# Side-chain swaps in a nanobody directed at a DUF4399 domain-containing protein

The site on this DUF4399 domain-containing protein posed a mixed chemical problem. Its strands placed charged glutamates beside aliphatic side chains, so a binder had to cover nonpolar surface while compensating polar groups for the water they lost.

Target sequence: MTYKIVSFFIIFGTAGLMLYGHTANSHFISHLTENHSHRAVEAEEPVPELIIRLEETEGGYLLHEETEHFRFTRDEAVTPGGHGHLYVNGEREARVYAFPYALGELDPGTEITLVLADHEHRILTTGGYDISSNATIK

Starting nanobody sequence: QVQLVESGGGLVQAEGSLRLSCLVSGDISESYILGWYRQAPGKQREFVARINSNGITLYADSVRGRFTISKDNSKKTLYLQMGSLQPEDTAVYYCRLFDWSIYWGQGTQVTVSS

Structure prediction before any mutation:
């Protein structure tokens, strides 16, 4: 919970528990950071928007997207523009430039995340958060 | 078929507070972005705040620290809690949904007197 992070500084009285919880939380945060440890850049206004959805077909799932203030393209003259970093259950799987994108067959409960990146492969952020969207295989 | 209906606008004194609501009706997808925009007379509509389906928020610099966007999924309602209001916040406030298409509400007038 974000409020617990802010309240963390009551910590001198609970250093052992908070250090232990902090260490475990840091490993989780470090794991997420390593999965998203690519260079990052704060997006300029108007800040890009991204939504995704999954379509089930006979050949598996297709990933669809819509954006505002960003274009998926290899054309470096188009700005803001770039590609998506595709994650499946938190593991980086691909760079995606075009949609719909074929995901293949995936088990129910699989989490799909798409994160915007610029032409220099830097993850776009706003207020310290990746500009991303999630969907779950049903 | 998606409709957005704002409420909660009105006249308030400077430094006052107001809460806007936006009722979302119709079917929306799992992934979406809801937001508030505003338009003062003679100006272009400008971004105020947004929240995505995962709860991640973004604020315009002019309102950061004074306004709070939130949503109640069970009531299908988007909120904007506005504090420390100034005359410059006077505008028509619009609810916006990005869900494969862009939908706008009709707007609610907020007037901040000095």
């Amino acid at each position: 919970m974000t409020y617990k992070i802010v309240s963390f500084f009551i910590i001198f009285g609970t250093a052992g528990l908070m250090l232990y919880g902090h260490t475990a939380n840091s490993h989780f945060i470090s794991h997420l950071t390593e999965n998203h440890s690519h260079r990052a850049v704060e997006a300029e206004e108007p800040v890009p928007e991204l939504i995704i959805r999954l379509e089930e077909t006979e050949g598996g799932y297709l990933l669809h997207e819509e954006t505002e203030h960003f274009r998926f393209t290899r054309d470096e003259a188009v700005t803001p523009g770039g590609h998506g970093h595709l994650y499946v259950n938190g593991e980086r799987e691909a760079r995606v430039y075009a949609f719909p994108y074929a995901l293949g067959e995936l088990d129910p409960g699989t989490e799909i995340t798409l994160v915007l990146a610029d032409h220099e492969h830097r993850i776009l952020t706003t207020g310290g958060y990746d500009i991303s969207s999630n969907a779950t295989i049903k | 078929q998606v409709q957005l209906v704002e409420s909660g606008g009105g006249l308030v004194q400077a430094e006052g507070s107001l809460r806007l609501s936006c009722l979302v009706s119709g079917d929306i997808s799992e992934s979406y972005i809801l937001g508030w925009y505003r338009q003062a007379p003679g100006k272009q509509r400008e971004f105020v705040a947004r929240i995505n389906s995962n709860g991640i928020t973004l604020y315009a610099d002019s309102v950061r620290g004074r306004f709070t966007i939130s949503k109640d999924n069970s009531k299908k309602t988007l909120y904007l809690q506005m504090g420390s209001l100034q005359p410059e916040d006077t505008a028509v406030y619009y609810c916006r949904l990005f869900d494969w298409s862009i939908y706008w509400g009709q707007g609610t007038q907020v007037t901040v007197s000095s």

All structures were modelled, and the effects on binding were predicted from them rather than measured. Each candidate was made from, and compared with, the best design so far, called the incumbent. Numbering is sequential along each chain and follows no antibody scheme.

## F98M and S101G

Swapping F98M and S101G together in CDR3 increased predicted affinity. Met98 lay against the same target residues as Phe98: Glu49, Ile51, Glu66, Thr67 and Glu68. Ser101 had made no steady contact, whereas Gly101 and the neighbouring Trp100 both gained backbone hydrogen bonds to target Glu66. Glycine's flexibility may have let the loop approach the strand, although neither swap was tested alone. This candidate became the incumbent.

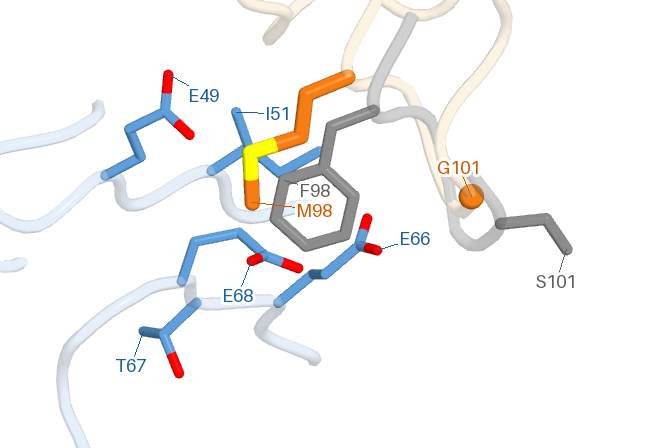
F98M and S101G are shown near target Glu49, Ile51 and Glu66, with old side chains gray, new ones orange and target residues blue. Dashes in these pictures mark polar contacts in a single prediction; the text goes by what most predictions agree on, which may be fewer bonds.

## M98I

M98I was strongly disfavored by the calculation. Binder Met98 had reached across target Ile51 and the surrounding glutamates, but the isoleucine candidate could not be placed reliably. Branching next to the backbone perhaps fitted this space poorly. Methionine stayed.

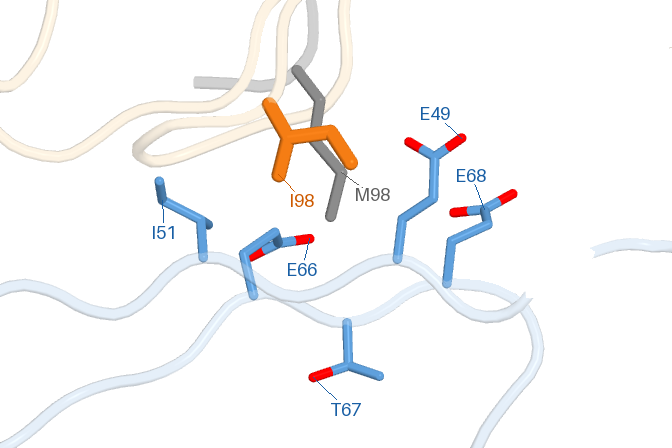
M98I is shown beside target Glu49, Ile51, Glu66 and Glu68.

## S31V

With S31V in CDR1, predicted affinity fell sharply. Binder Ser31 had hydrogen-bonded to the target's Ser133 and Ile52 backbone. Valine's side chain can form neither bond, which may explain why no dependable binding geometry emerged. The incumbent stood.

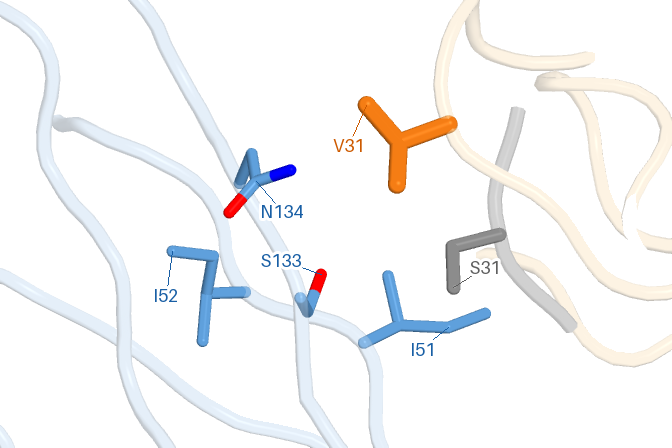
S31V is shown with target Ile51, Ile52, Ser133 and Asn134.

## S31I

The S31I candidate was far less likely to bind, by the model, and was discarded. Its position on the target was uncertain. A larger hydrocarbon apparently could not make up for the serine's hydrogen bonds, even with target isoleucines nearby.

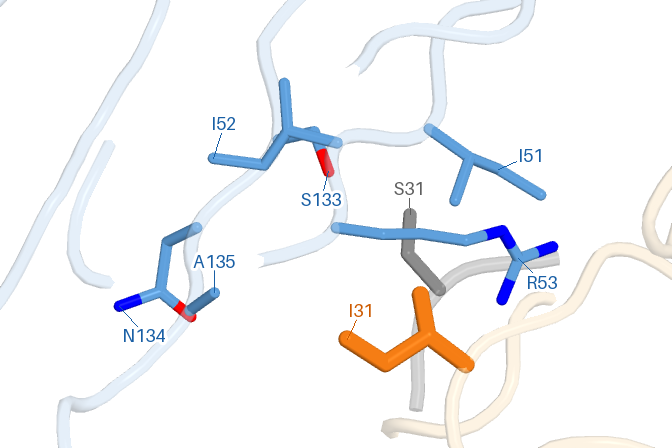
S31I is shown with target Ile51 to Arg53 and Ser133 to Ala135.

## D99W and W100N

Combining D99W and W100N left predicted affinity about unchanged, and neither was kept. Trp99, like Asp99, only grazed target Ile51 and Glu66. Asn100 preserved the backbone bond to Glu66 but gave up the tryptophan's packing over target Ile51 to Arg53 and His64 to Glu66, and binder Met98 lost contact with Ile51. The contacts did not explain why these losses cost so little; one swap may have offset the other.

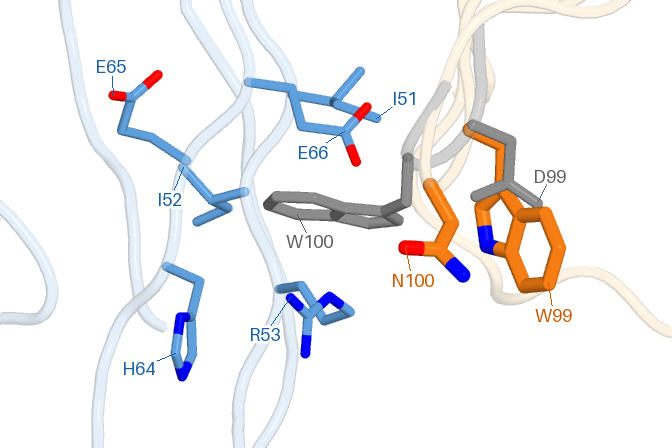
D99W and W100N are shown with target Ile51, Arg53, His64 and Glu66.

## M98F and G101R

Predicted affinity decreased when M98F was paired with G101R. Phe98 covered the same target residues as methionine, but Arg101 found no lasting partner. The backbone bonds from binder positions 100 and 101 to target Glu66 disappeared, as did Trp100's packing against target Ile51 and Ile52. This suggested a less well seated loop, and the pair was dropped.

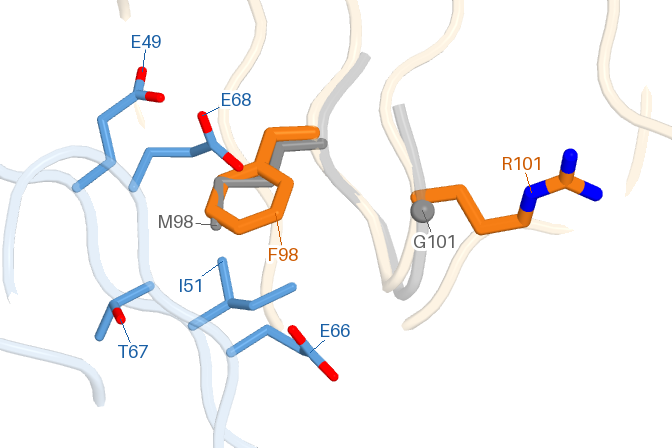
M98F and G101R are shown near target Glu49, Ile51, Glu66 and Glu68.

## I33S and G101I

The calculation heavily disfavored I33S with G101I, leaving the incumbent in place. No trustworthy complex was obtained. Binder Ile33 had rested on target Glu49 and Ile51, and Gly101 had bonded to target Glu66. Serine would offer less nonpolar surface and isoleucine would restrict the loop, but their effects could not be separated.

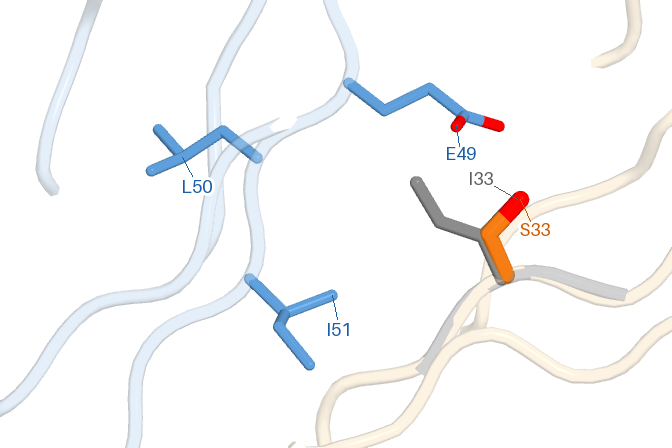
I33S is shown near target Glu49, Leu50 and Ile51, with the candidate laid onto the earlier design's pose.

## M98Y

M98Y caused a large drop in predicted affinity and was not retained. The model found no convincing arrangement to replace methionine's packing. Since phenylalanine had fitted here, the added hydroxyl was a plausible cause, perhaps being crowded or poorly solvated among the target's glutamates.

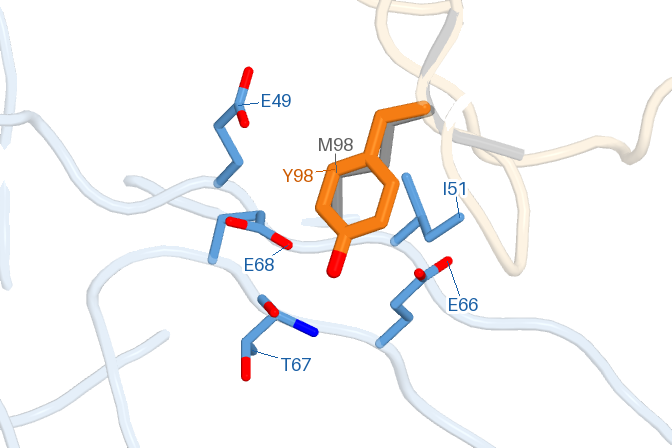
M98Y is overlaid on the earlier design's pose beside target Glu49, Ile51, Glu66 and Glu68.

## S31M

S31M made binding less likely, by the model. The serine's bonds to target Ile52 and Ser133 gave way to a backbone bond to target Arg53, and the nanobody shifted. Binder Glu30 and Asp99 gained salt bridges to target Lys138 and Arg53, respectively, and binder Asp61 moved away from the like-charged target Glu45. However, binder Arg50 and Ile56 lost their packing on target Val47 and Tyr129. Better charge pairing apparently did not repay these losses, and serine remained.

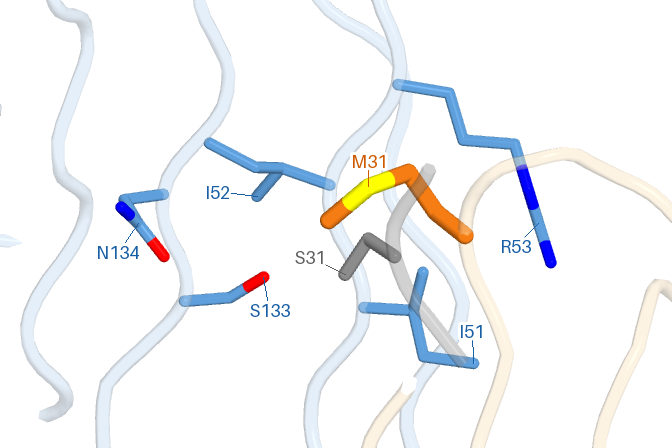
S31M is shown with target Ile52, Arg53 and Ser133.

## S31P and M98F

Together, S31P and M98F greatly decreased predicted affinity and were rejected. The binding mode was left unresolved. Proline lacks the hydroxyl that had suited target Ile52 and Ser133, and it constrains the backbone. It was the likelier cause, as Phe98 had been accommodated before, but it was not tested alone.

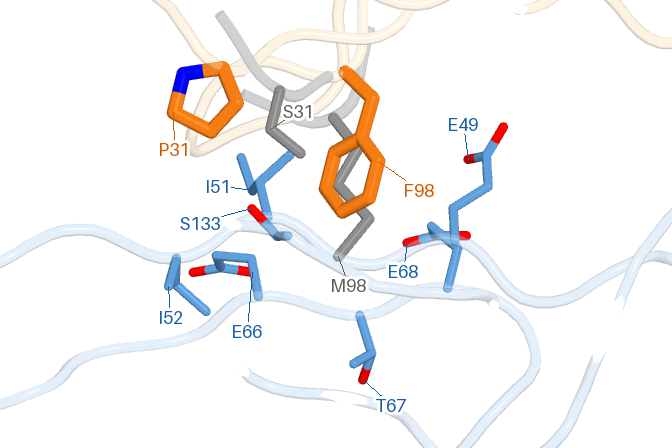
S31P and M98F are shown with target Glu49, Ile52, Glu66 and Ser133.

## R50S and R96N

The candidate carrying R50S and R96N was much less likely to bind, by the model. Both binder arginines had formed salt bridges with target Glu49, and Arg50 had also hydrogen-bonded to the backbone of target Val47 and Pro48. Short neutral side chains would leave that carboxylate without either countercharge, a probable reason why no secure placement was found. Both arginines were kept.

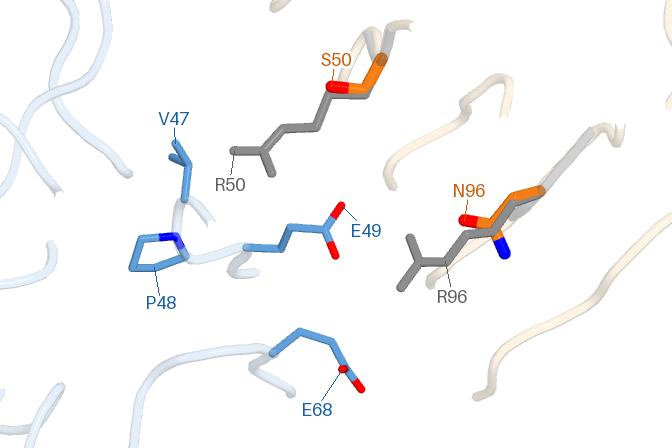
R50S and R96N are overlaid on the earlier design's pose near target Val47, Pro48, Glu49 and Glu68.

## G101R

On its own, G101R was strongly disfavored by the calculation. Glycine had bonded to target Glu66 through the backbone, whereas the arginine candidate had no well-defined position despite its complementary charge. Loop shape therefore seemed to matter more here than charge. The contacts did not explain why the penalty had been milder alongside Phe98. Glycine stayed.

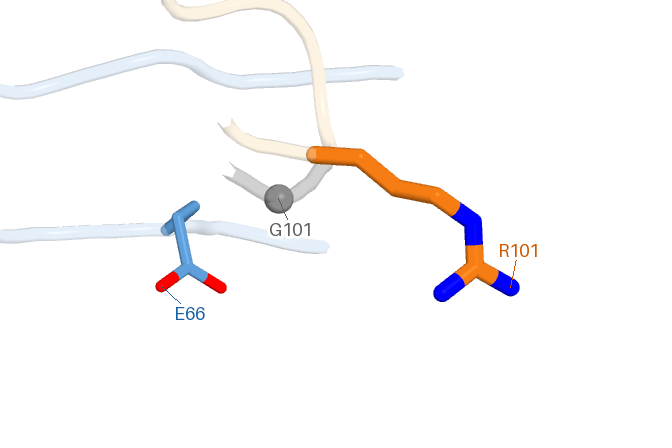
G101R is shown beside target Glu66.

## E30G and G101K

Predicted affinity dropped steeply with E30G and G101K, so the incumbent held. Binder Glu30 had touched target Ala135 and hydrogen-bonded to the backbone of target Thr136. Removing that side chain, disturbing the glycine's bond to target Glu66, or both could have left the model unable to settle on a complex.

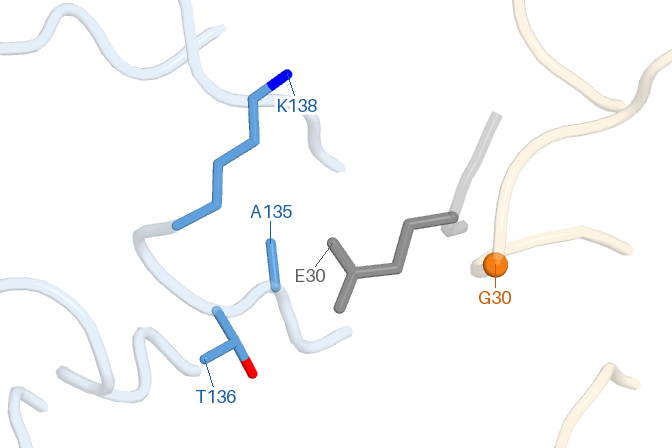
E30G is shown with target Ala135, Thr136 and Lys138.

## D99Y

D99Y greatly increased predicted affinity and gave the new incumbent. Tyr99, like the aspartate, only brushed target Ile51 and Glu66, so the contacts did not account for the gain. Removing a negative charge near an acidic surface may have helped, as may a change in the loop's preferred shape.

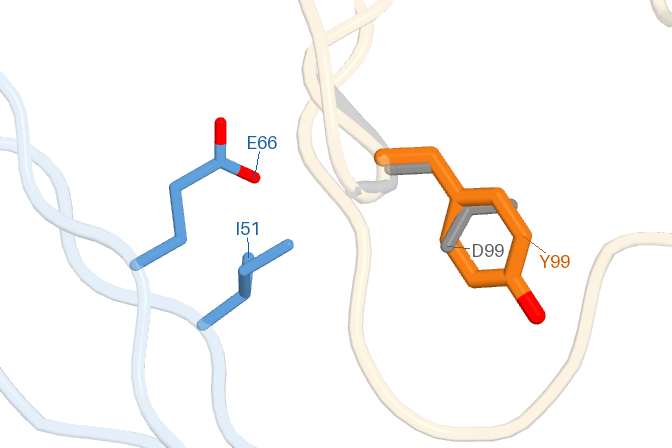
D99Y is shown near target Ile51 and Glu66.

## S31N

The calculation favored S31N, which was carried forward with Tyr99. Asn31 kept the serine's contact with target Ile51 and its hydrogen bonds to the target's Ser133 and Ile52 backbone, and added one to the backbone of target Asn134. An amide reaches farther than a serine hydroxyl and has separate donor and acceptor groups, which probably helped it bridge the two strands.

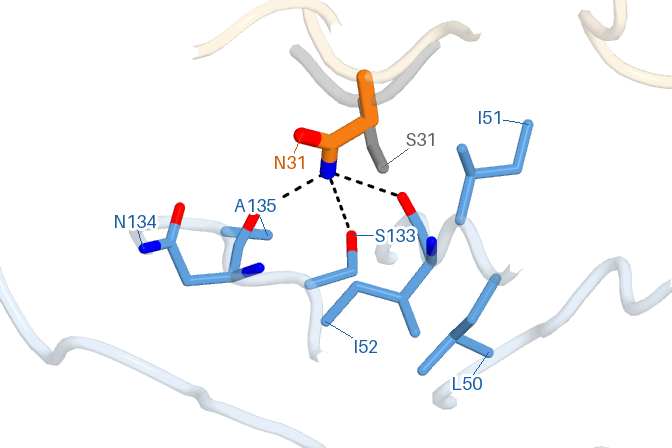
S31N is shown with target Ile51, Ile52, Ser133 and Asn134.

## R96Y

R96Y lowered predicted affinity and was not adopted. The salt bridge from binder Arg96 to target Glu49 was lost, and tyrosine made only glancing contact with target Glu68. This single swap suggested that Arg96 contributed even with binder Arg50 still present.

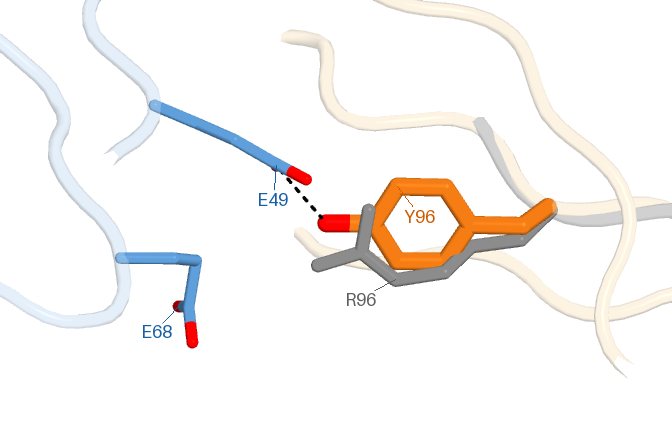
R96Y is shown with target Glu49 and Glu68.

## The design carrying S31N, F98M, D99Y and S101G

The best design combined S31N, F98M, D99Y and S101G. The calculation favored it strongly over the starting nanobody, and its interface was modelled with confidence.

Final sequence: QVQLVESGGGLVQAEGSLRLSCLVSGDISENYILGWYRQAPGKQREFVARINSNGITLYADSVRGRFTISKDNSKKTLYLQMGSLQPEDTAVYYCRLMYWGIYWGQGTQVTVSS

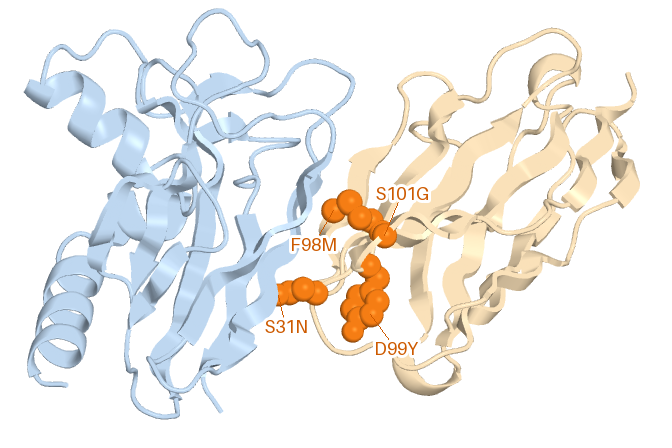
The whole final complex is shown with the target pale blue, the binder pale orange and the side chains that differ from the start as orange spheres.

The predictions favored a binder that hydrogen-bonded to the target's strands while covering the surface around target Ile51. Binder position 31 called for a small polar side chain, with asparagine preferred to serine. Glycine at 101 accompanied backbone bonding to target Glu66, and arginines at 50 and 96 paired with target Glu49. Binder Ile33, Met98 and Trp100 supplied the central packing, although the need for tryptophan was not established. Tyrosine was much preferred to aspartate at 99 despite making little contact.

The calculations argued against nonpolar side chains at binder position 31, isoleucine or tyrosine at 98, and removal of the positive charges facing target Glu49. They also disfavored bulky residues at 101, though only arginine was tested there alone.